# Replacements in an antibody Fv against a bacterial DNA repair methyltransferase

The starting design is an antibody Fv modelled against bacterial methylated-DNA--[protein]-cysteine S-methyltransferase, with both chains resting on a surface of helices and loops. All structures and binding outcomes here are computed predictions, with no experimental measurements behind them.

Target sequence: MSNFYKEVYKVTKKIPKGKISTYGRIAVILGKPRAARAVGYALHVSKDDTIPWQRVINSKGQISFKGDTVRYLLQKEILSSEGIEFDENNTVDLKKYGWP

Starting design: VH: QVQLVQSGAEVKKPGASVKVSCKASGYTFTFSLMNWVRQAPGQGLEWMGWINPYSGKTNYAQKVQGRVTMTADTSTSTAYMDLRSLRSDDTAVYYCARLNKGENAVTIDVWGQGTTVTVSS VL: DIVMTQTPLSLSVTPGQPASISCKSSQSLLQKKGSNALYWYLQKPGQPPQLLIYKASNRASGVPDRFSGSGSGTDFTLKISRVEAEDVGIYYCMQDILYRVTFGQGTKVEIK

Co-folded model of the target and the binder:
């Protein structure tokens, strides 16, 4: 496992329940502001089932739909149960729920 | 290691209820959905529904709607399936199975060992 | 709910010979961007089911390469290139496209 992946997982574990971050924001935290796609891939391939992968969404405040309906709905269901509200356009208020 | 450990075998009379437990370990219980699937002797797998362990939200299969209640206790990481008004055709092995984000797909990836429930006719 | 139909329901196979199992769904399992919400499970005698194939054609971790899945939309196939004694059990296709899971009837594979 690369050092970059380990750092993504460490930062992601810090996101509290009821809060969210974005792939780009995590990339900036890690000092690699152009690595948002790499952050997404690291979370996609993680084997540690304690990582709160659901708490990372895109910069539009939306769950990234990558042609996987089951994944999209699971992420939305878990975030909703954590207290995250989606508006009528399936968008989360990043000012209200953003971390940090 | 991720494990789902279920309660022991049950023998019941028609009209009774049964409550099967499923204790989870090795992962964050609230990051996935818990499914229940049953298998009558010599028959195939039949999905019964799922529960969101944090919110308590459920989605039940139509065949068992009205007779099943699924619950979860986050303090013990344990899911429960309560089936009421038992009939002889409820005799089956009952499995819990988590729907989770795996390394390559979001699907049912880990199953409990199964709980045999026998309803005498 | 989506009905999953497997054929055959039983196979008796000489060790080392191929096996092929068909699964048909009553509705398309093809998701946007081309993945299929179709999975294959093996239930060995006395054990719970275990995942073999995800998204129609991808082997789960630790699954031997003699197992392969193919198909799209409503028609799917699991192939075992050379059946071994450890492959005995009941094979199920499964879909979970809308959270509401359904399984095929199962195909029992035996060694003769």
């Amino acid at each position: 496992m690369s050092n970059f992946y380990k750092e993504v997982y460490k930062v992601t574990k810090k996101i509290p329940k009821g809060k969210i971050s974005t792939y780009g924001r995590i990339a900036v935290i890690l000092g690699k502001p152009r690595a948002a796609r790499a952050v997404g891939y690291a979370l996609h391939v993680s084997k540690d089932d304690t990582i709160p992968w659901q708490r990372v969404i895109n910069s539009k405040g939306q769950i990234s739909f990558k042609g996987d309906t089951v994944r999209y709905l699971l992420q939305k269901e878990i975030l909703s149960s954590e207290g995250i509200e989606f508006d009528e356009n399936n968008t989360v208020d990043l000012k209200k729920y953003g971390w940090p | 290691q991720v494990q789902l450990v279920q309660s022991g075998a049950e023998v019941k009379k028609p009209g009774a209820s049964v409550k099967v437990s499923c204790k989870a370990s090795g992962y964050t219980f609230t990051f996935s959905l818990m499914n229940w699937v049953r298998q009558a002797p010599g028959q195939g797998l039949e999905w019964m529904g799922w529960i969101n362990p944090y919110s308590g939200k459920t989605n039940y299969a139509q065949k068992v709607q009205g007779r099943v209640t699924m619950t979860a206790d986050t303090s013990t990481s344990t899911a429960y399936m309560d089936l009421r008004s038992l009939r002889s055709d409820d005799t089956a092995v009952y499995y819990c199975a988590r729907l989770n984000k795996g390394e390559n797909a979001v699907t049912i990836d880990v199953w409990g060992q199964g709980t045999t429930v026998t309803v005498s006719s | 709910d989506i009905v999953m139909t497997q054929t055959p329901l039983s196979l008796s196979v000489t060790p080392g010979q191929p096996a092929s199992i068909s699964c048909k769904s009553s509705q398309s399992l093809l998701q946007k961007k081309g993945s299929n919400a179709l999975y294959w499970y093996l239930q060995k005698p006395g054990q719970p089911p275990q995942l073999l194939i995800y998204k129609a054609s991808n082997r789960a971790s630790g699954v031997p390469d003699r197992f392969s899945g193919s198909g799209s939309g409503t028609d799917f196939t699991l192939k075992i290139s050379r059946v071994e004694a450890e492959d005995v059990g009941i094979y199920y296709c499964m879909q979970d496209i809308l959270y509401r899971v359904t399984f095929g009837q199962g195909t029992k594979v035996e060694i003769k």

Binder residues carry H: for the heavy chain or L: for the light chain, and unprefixed residues belong to the target. Numbering is sequential along each chain.

In CDR-H1, H:Phe31 lies against the target loop running from Thr50 to Arg55. CDR-H2 meets Lys17 and the helical residues Glu77, Ser81 and Glu82. CDR-H3 forms a salt bridge with Asp49 and reaches His44, Trp53, Arg71 and Leu74. The light chain lies along the stretch from Phe65 to Leu74. This design is the initial running best.

## H:Phe31→Tyr, H:Ser55→Asn, H:Val106→Phe and L:Lys33→Leu

In summary, these four replacements are a predicted setback. Beforehand, H:Phe31 rests on the Thr50–Arg55 loop, H:Ser55 on Ser81, and H:Val106 on Arg71 and Leu74, while L:Lys33 hydrogen-bonds to the Phe65 backbone. Each heavy-chain replacement adds bulk, so crowding is plausible, but the variant cannot be placed reliably and no single change can be blamed.

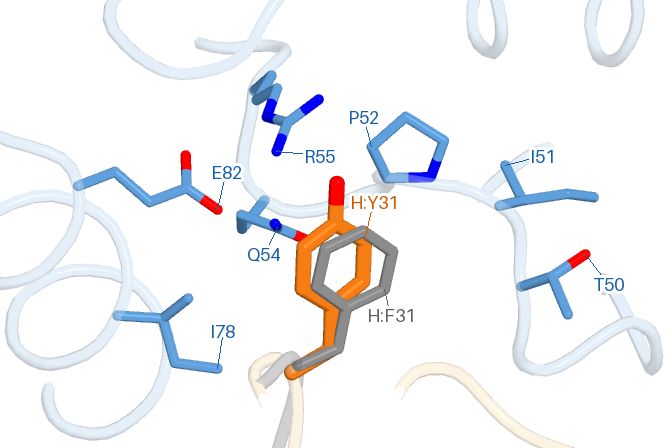
H:Phe31→Tyr laid onto the earlier pose near Pro52, Gln54 and Arg55, with the old side chain gray, the new one orange and target residues blue. These views use one predicted model apiece and draw its polar contacts as dashes; the text goes by what most predictions agree on, which may be fewer bonds.

## H:Arg98→Lys

Predicted affinity following H:Arg98→Lys turns out lower. The arginine forms a salt bridge with Asp49, whereas the lysine variant has no dependable bound model. Since both side chains are positive, charge alone appears insufficient. Arginine's longer reach and its flat guanidinium group, which can engage both carboxylate oxygens, may matter here.

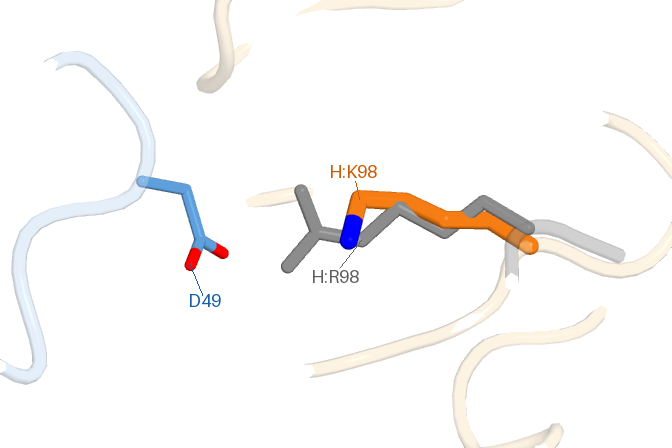
H:Arg98→Lys beside target Asp49.

## H:Asn52→His, H:Tyr54→Arg, H:Asn104→Leu and L:Gln31→Asn

The expected effect of these replacements is weaker binding. In the running best, H:Asn52 hydrogen-bonds to Glu77 and Ser81, H:Tyr54 to Lys17, and L:Gln31 to the Thr69 backbone, while H:Asn104 only grazes His44. The new contacts are uncertain. Disturbed hydrogen bonds, or an arginine close to the positive Lys17, could contribute.

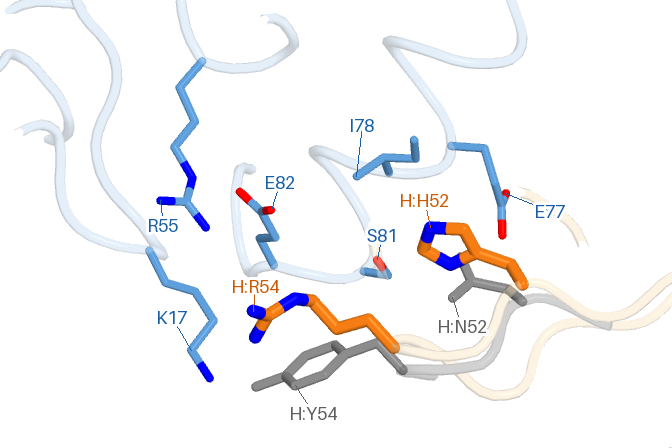
H:Tyr54→Arg and H:Asn52→His laid onto the earlier pose near Lys17, Glu77, Ser81 and Glu82.

## H:Lys101→Met and H:Glu103→Ser

Were the binder to take on this pair, the predicted result would be reduced binding. H:Lys101 hydrogen-bonds to the backbone of Leu43, His44 and Ser46 and lies against Trp53, while H:Glu103 contacts Lys47. Methionine keeps a long side chain but lacks the ammonium group that donates those bonds. That is a plausible cost, although the changes are not separated and the variant's placement is unresolved.

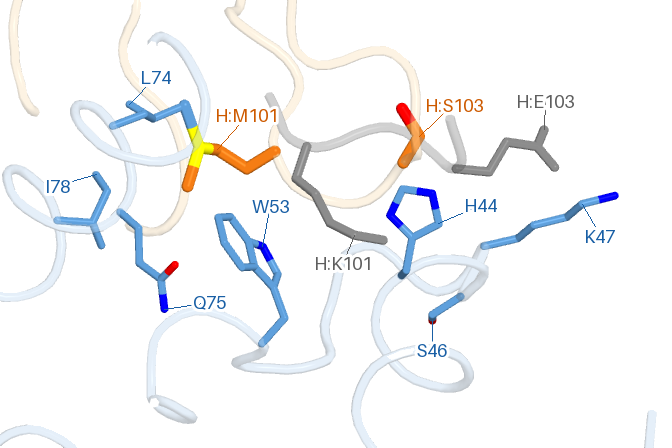
H:Lys101→Met and H:Glu103→Ser near His44, Ser46, Lys47 and Trp53.

## H:Phe31→Thr, H:Asn52→Tyr, H:Val106→Glu and L:Lys32→Ile

This variant, set against the running best, is a weaker predicted binder. It removes the ring on the Thr50–Arg55 loop, the amide bonded to Glu77 and Ser81, and the lysine touching Phe65. It also puts a charge where valine meets Arg71 and Leu74. Any of these could be costly, and there is no trustworthy model of the complex to distinguish them.

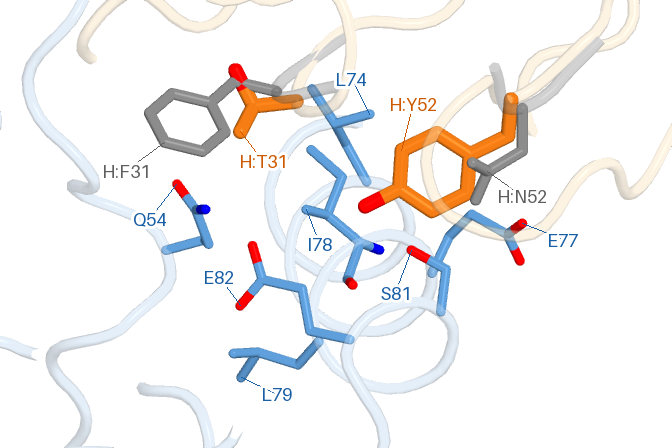
H:Phe31→Thr and H:Asn52→Tyr laid onto the earlier pose near Gln54, Glu77, Ile78 and Ser81.

## H:Thr28→Tyr and H:Ser32→Met

This pair amounts to a computed setback, so the starting design remains the running best. H:Thr28 only brushes Asp49 and Thr50, as H:Ser32 does Ile78. Larger side chains might not fit there, but the variant has no settled placement, and the contacts do not explain the result.

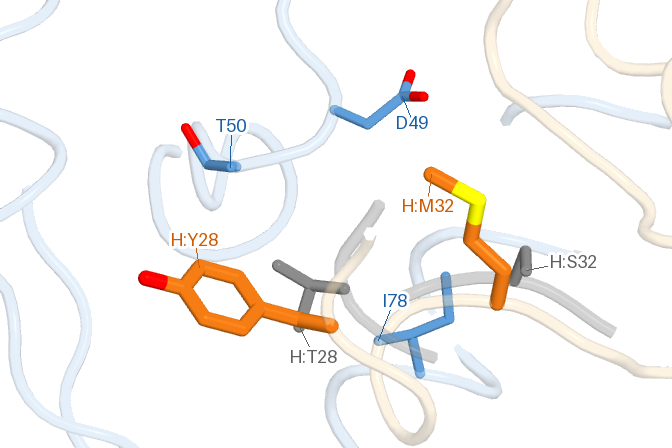
H:Thr28→Tyr and H:Ser32→Met near Asp49, Thr50 and Ile78.

## H:Tyr54→Asn

Predicted affinity following H:Tyr54→Asn turns out far higher, and the variant becomes the running best. In CDR-H2, the tyrosine hydrogen-bonds to Lys17 and leans on Lys17, Ser81 and Glu82. Asparagine gives up the Glu82 contact but keeps the Lys17 bond and adds hydrogen bonds to both the side chain and backbone of Ser81. A compact amide, able to donate and accept, apparently suits this polar patch better than a large ring.

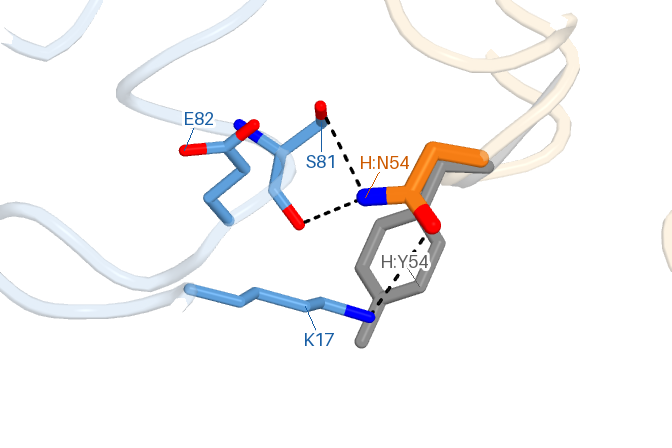
H:Tyr54→Asn with Lys17, Ser81 and Glu82.

## H:Thr28→Asn and H:Asn54→Tyr

The expected effect of this pair is much weaker binding. In the running best, H:Thr28 shares a backbone-to-backbone hydrogen bond with Asp49, and H:Asn54 bonds to Lys17 and Ser81. The variant cannot be positioned with confidence. Given the preceding comparison, the return to tyrosine probably explains much of the loss, while the effect of H:Asn28 remains unknown.

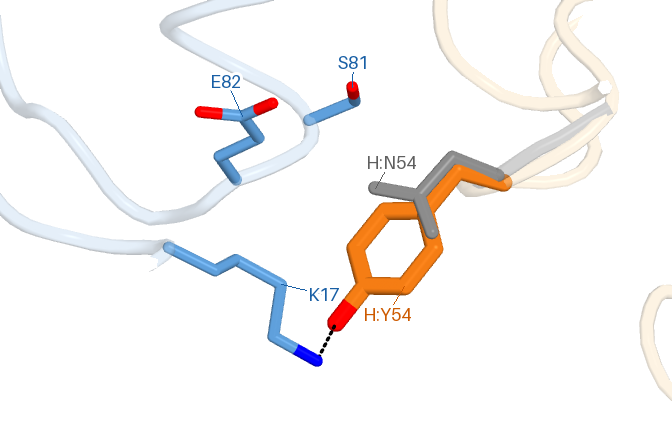
H:Asn54→Tyr with Lys17, Ser81 and Glu82.

## H:Lys57→Arg and L:Ile97→Pro

When the binder takes on this pair, the result is an improvement in modelled binding, and both replacements are carried forward. H:Arg57 preserves the lysine's salt bridge with Glu77. In CDR-L3, L:Pro97 sits against Val70, which the isoleucine only skims.

Elsewhere, H:Leu33 and H:Trp50 gain contact with Glu77, H:Asn100 bonds to Asp49, and L:Asp96 leaves Val70. A closer fit around Glu77 or a loop stiffened by proline could be responsible, but neither replacement is tested alone.

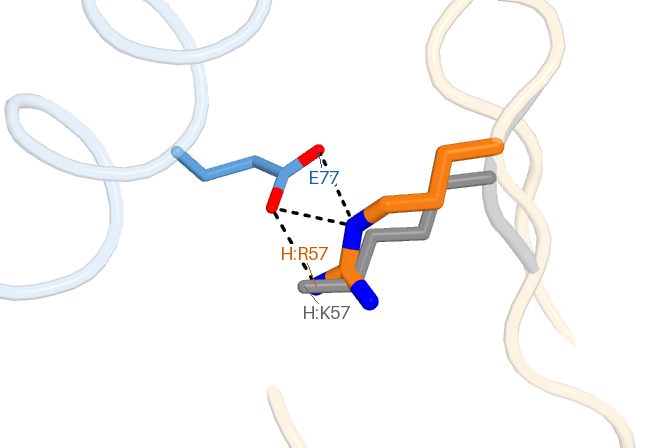
H:Lys57→Arg beside target Glu77.

## H:Phe31→Leu and H:Ser32→Met

This variant, set against the running best, is a far weaker predicted binder. H:Leu31 retains Thr50 and Pro52 but loses the phenylalanine's contacts with Ile51, Gln54 and Arg55. H:Met32 reaches Asp49, whereas the serine only brushes Ile78, and the backbone bond between H:Thr28 and Asp49 disappears. Leucine seems unable to cover the loop as a flat ring does, though methionine may share the blame.

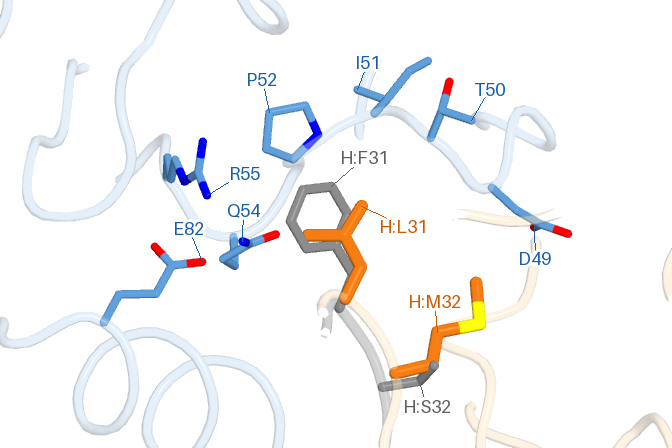
H:Phe31→Leu and H:Ser32→Met near Asp49, Thr50, Pro52 and Arg55.

## H:Val106→Thr, L:Leu29→Ser, L:Ser35→Asn and L:Tyr99→Leu

In summary, these replacements are a predicted improvement, and all four enter the running best. H:Thr106, similar in shape to valine, keeps its contacts with Val70, Arg71 and Leu74. L:Leu99 holds the tyrosine's contact with Leu73 and adds Val70. Positions L:29 and L:35 make no lasting contact before or after.

L:Asp96 regains Val70, while H:Asn100 loses its bond to Asp49 and L:Gln31 its bonds to the Thr69 and Val70 backbone. Better nonpolar contact with this helix may outweigh those losses, but the credit belongs to the set.

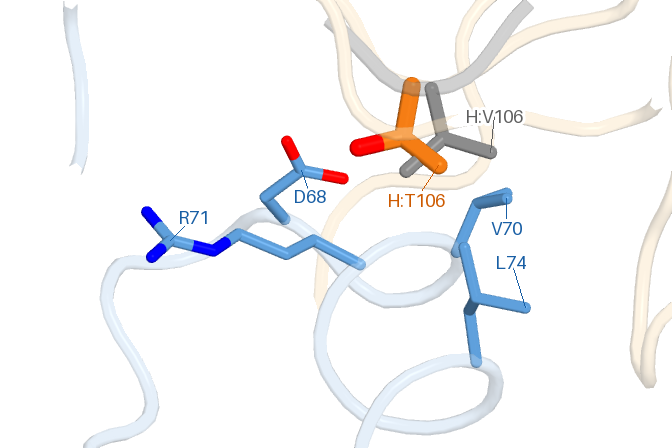
H:Val106→Thr with Asp68, Val70, Arg71 and Leu74.

## H:Leu33→Tyr

Computed affinity following H:Leu33→Tyr turns out far lower. Both side chains reach from CDR-H1 to Leu74 and Glu77, so the visible difference lies with their neighbours. H:Trp50 loses contact with Glu77, and H:Asn52 loses its bonds to that residue's side chain and backbone. The larger ring probably disturbs the fit of CDR-H2 against the helix.

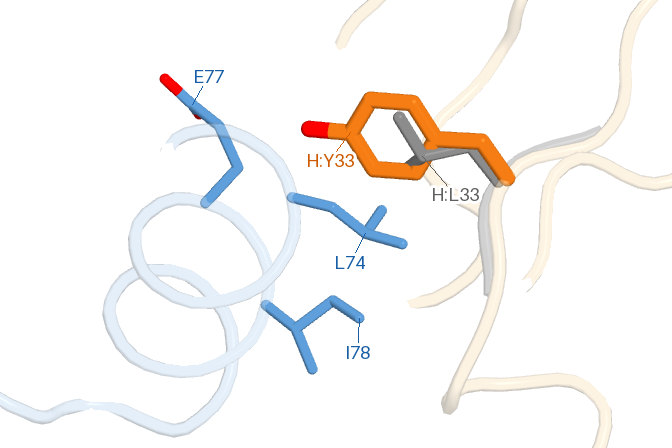
H:Leu33→Tyr with Leu74, Glu77 and Ile78.

## H:Glu103→Gly

The expected effect of H:Glu103→Gly is that binding gets neither appreciably stronger nor weaker, and the running best keeps glutamate. That side chain touches Val45 and forms a salt bridge with Lys47, while glycine makes only glancing contact. Hydrogen bonds gained from H:Asn100 to Asp49 and from H:Lys101 to the Ser46 backbone may compensate, or the salt bridge may simply contribute little.

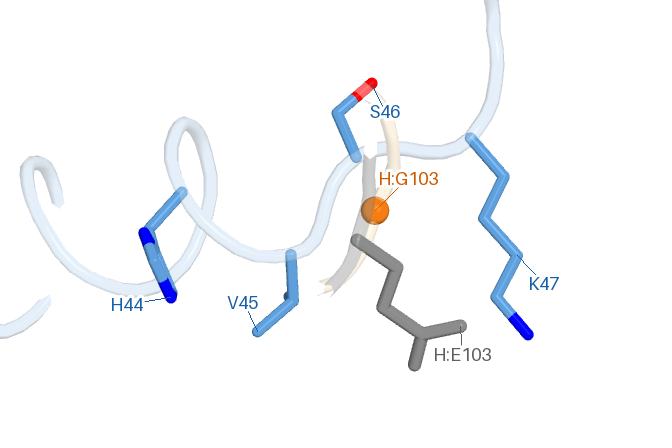
H:Glu103→Gly with His44, Val45, Ser46 and Lys47.

## H:Asn52→Tyr, H:Asn100→Lys, H:Thr106→Gly and L:Asn35→Leu

Were the binder to take on these replacements, the predicted result would be a large loss of binding. H:Tyr52 trades the asparagine's hydrogen bonds with Glu77 and Ser81 for packing against Ile78 and Ser81. H:Gly106 gives up most of the contact with Val70, Arg71 and Leu74. Position H:100 stays marginal, and L:Leu35 newly meets Gly67 and Asp68.

The binder also shifts. H:Lys101 finds new hydrogen bonds, but H:Tyr27 and H:Thr28 leave Asp49, and H:Phe31 leaves Ile51. The new contacts apparently do not repay these scattered losses.

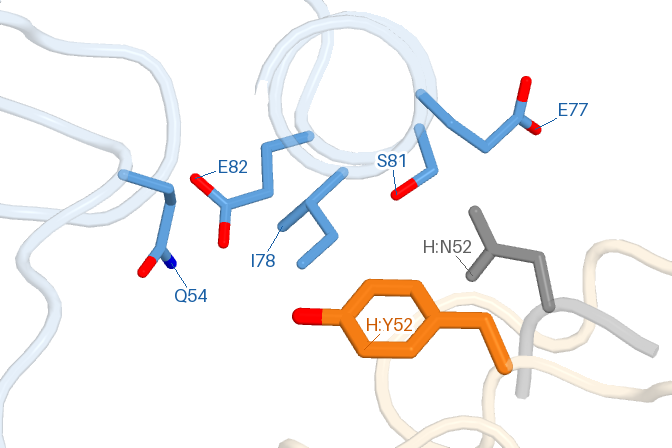
H:Asn52→Tyr near Glu77, Ile78 and Ser81.

## H:Tyr27→Arg and L:Gly34→Met

This variant, set against the running best, is a weaker modelled binder. H:Tyr27 rests against Asp49, but arginine, despite its complementary charge, forms no salt bridge there and merely grazes Thr50. The adjacent backbone bond from H:Thr28 to Asp49 is also lost. L:Met34 meets Thr69 more fully than glycine does, and H:Lys101 gains bonds to Ser46. The loosened hold on Asp49 plausibly outweighs these gains.

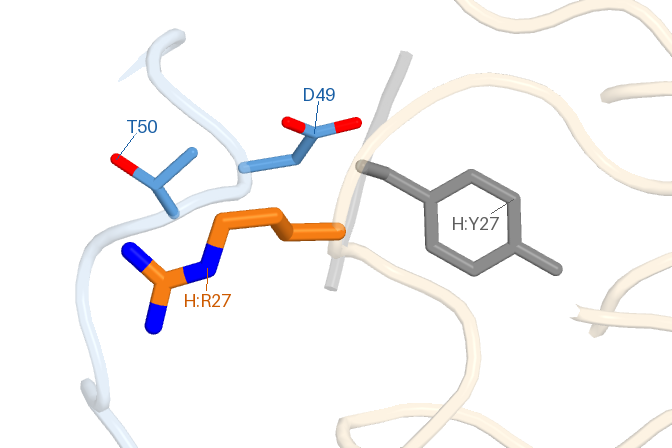
H:Tyr27→Arg with Asp49 and Thr50.

## L:Lys33→Asp

L:Lys33→Asp amounts to a roughly neutral change in predicted binding and is not carried forward. The lysine bonds to Thr69 through its own backbone. Aspartate instead touches Gly67 and bonds to it backbone to backbone, but brings a negative charge close to Asp68. L:Gln31 gains contact with Asp68 and a bond to the Thr69 backbone, which may offset the repulsion.

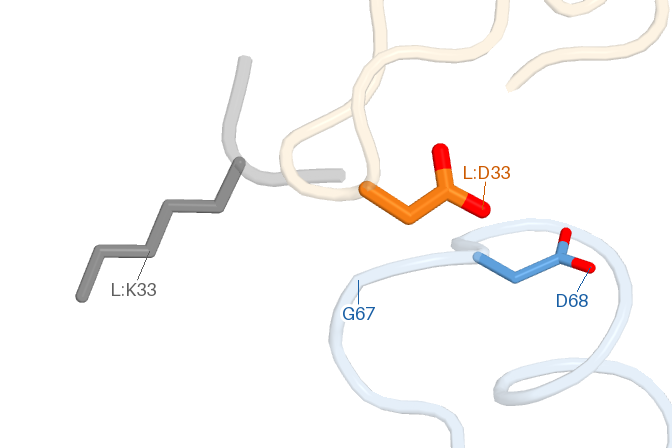
L:Lys33→Asp near Gly67 and Asp68, with the earlier binder laid onto the new pose.

## The best design and what the predictions favor

The best design overall carries H:Tyr54→Asn, H:Lys57→Arg, H:Val106→Thr, L:Leu29→Ser, L:Ser35→Asn, L:Ile97→Pro and L:Tyr99→Leu. It is predicted to bind far better than the start, and its interface is modelled with confidence.

Final design: VH: QVQLVQSGAEVKKPGASVKVSCKASGYTFTFSLMNWVRQAPGQGLEWMGWINPNSGRTNYAQKVQGRVTMTADTSTSTAYMDLRSLRSDDTAVYYCARLNKGENATTIDVWGQGTTVTVSS VL: DIVMTQTPLSLSVTPGQPASISCKSSQSSLQKKGNNALYWYLQKPGQPPQLLIYKASNRASGVPDRFSGSGSGTDFTLKISRVEAEDVGIYYCMQDPLLRVTFGQGTKVEIK

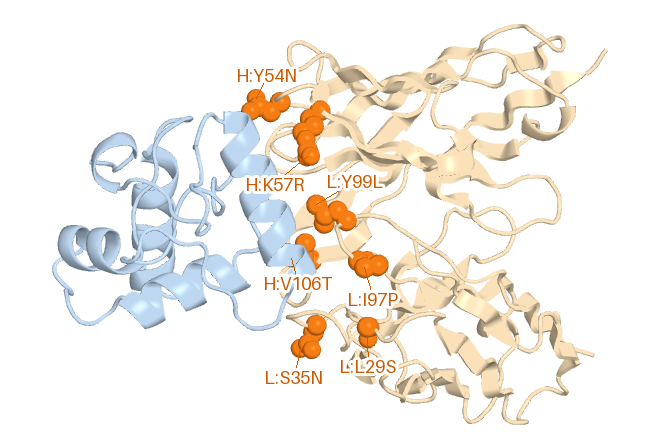
The whole final complex, with the target pale blue, the binder pale orange and side chains that differ from the start as orange spheres.

Around Lys17, Glu77 and Ser81, the predictions favor compact hydrogen-bonding side chains beside a positive charge. Asparagine at H:54 has the clearest support. H:Asn52 extends the network, H:Arg57 pairs with Glu77, and leucine at H:33 seems to leave room for these contacts.

Along Leu43 to Arg55, they favor arginine over lysine at H:98 as the partner for Asp49. Combined replacements suggest, less directly, keeping H:Phe31 across the loop, H:Lys101 as a donor to the target backbone, and H:Tyr27 and the H:Thr28 backbone against Asp49. On the nonpolar surface of Val70, Leu73 and Leu74, the favored combination uses modestly sized side chains: H:Thr106, L:Pro97 and L:Leu99. Positions H:103 and L:33 tolerate the single replacements tried.

The predictions argue against tyrosine at H:33 or H:54 and, with less certainty, against added bulk at H:32 or H:52 or removal of the ring at H:31. On this target, a larger side chain that makes its own contacts can still fare worse when nearby hydrogen bonds are lost.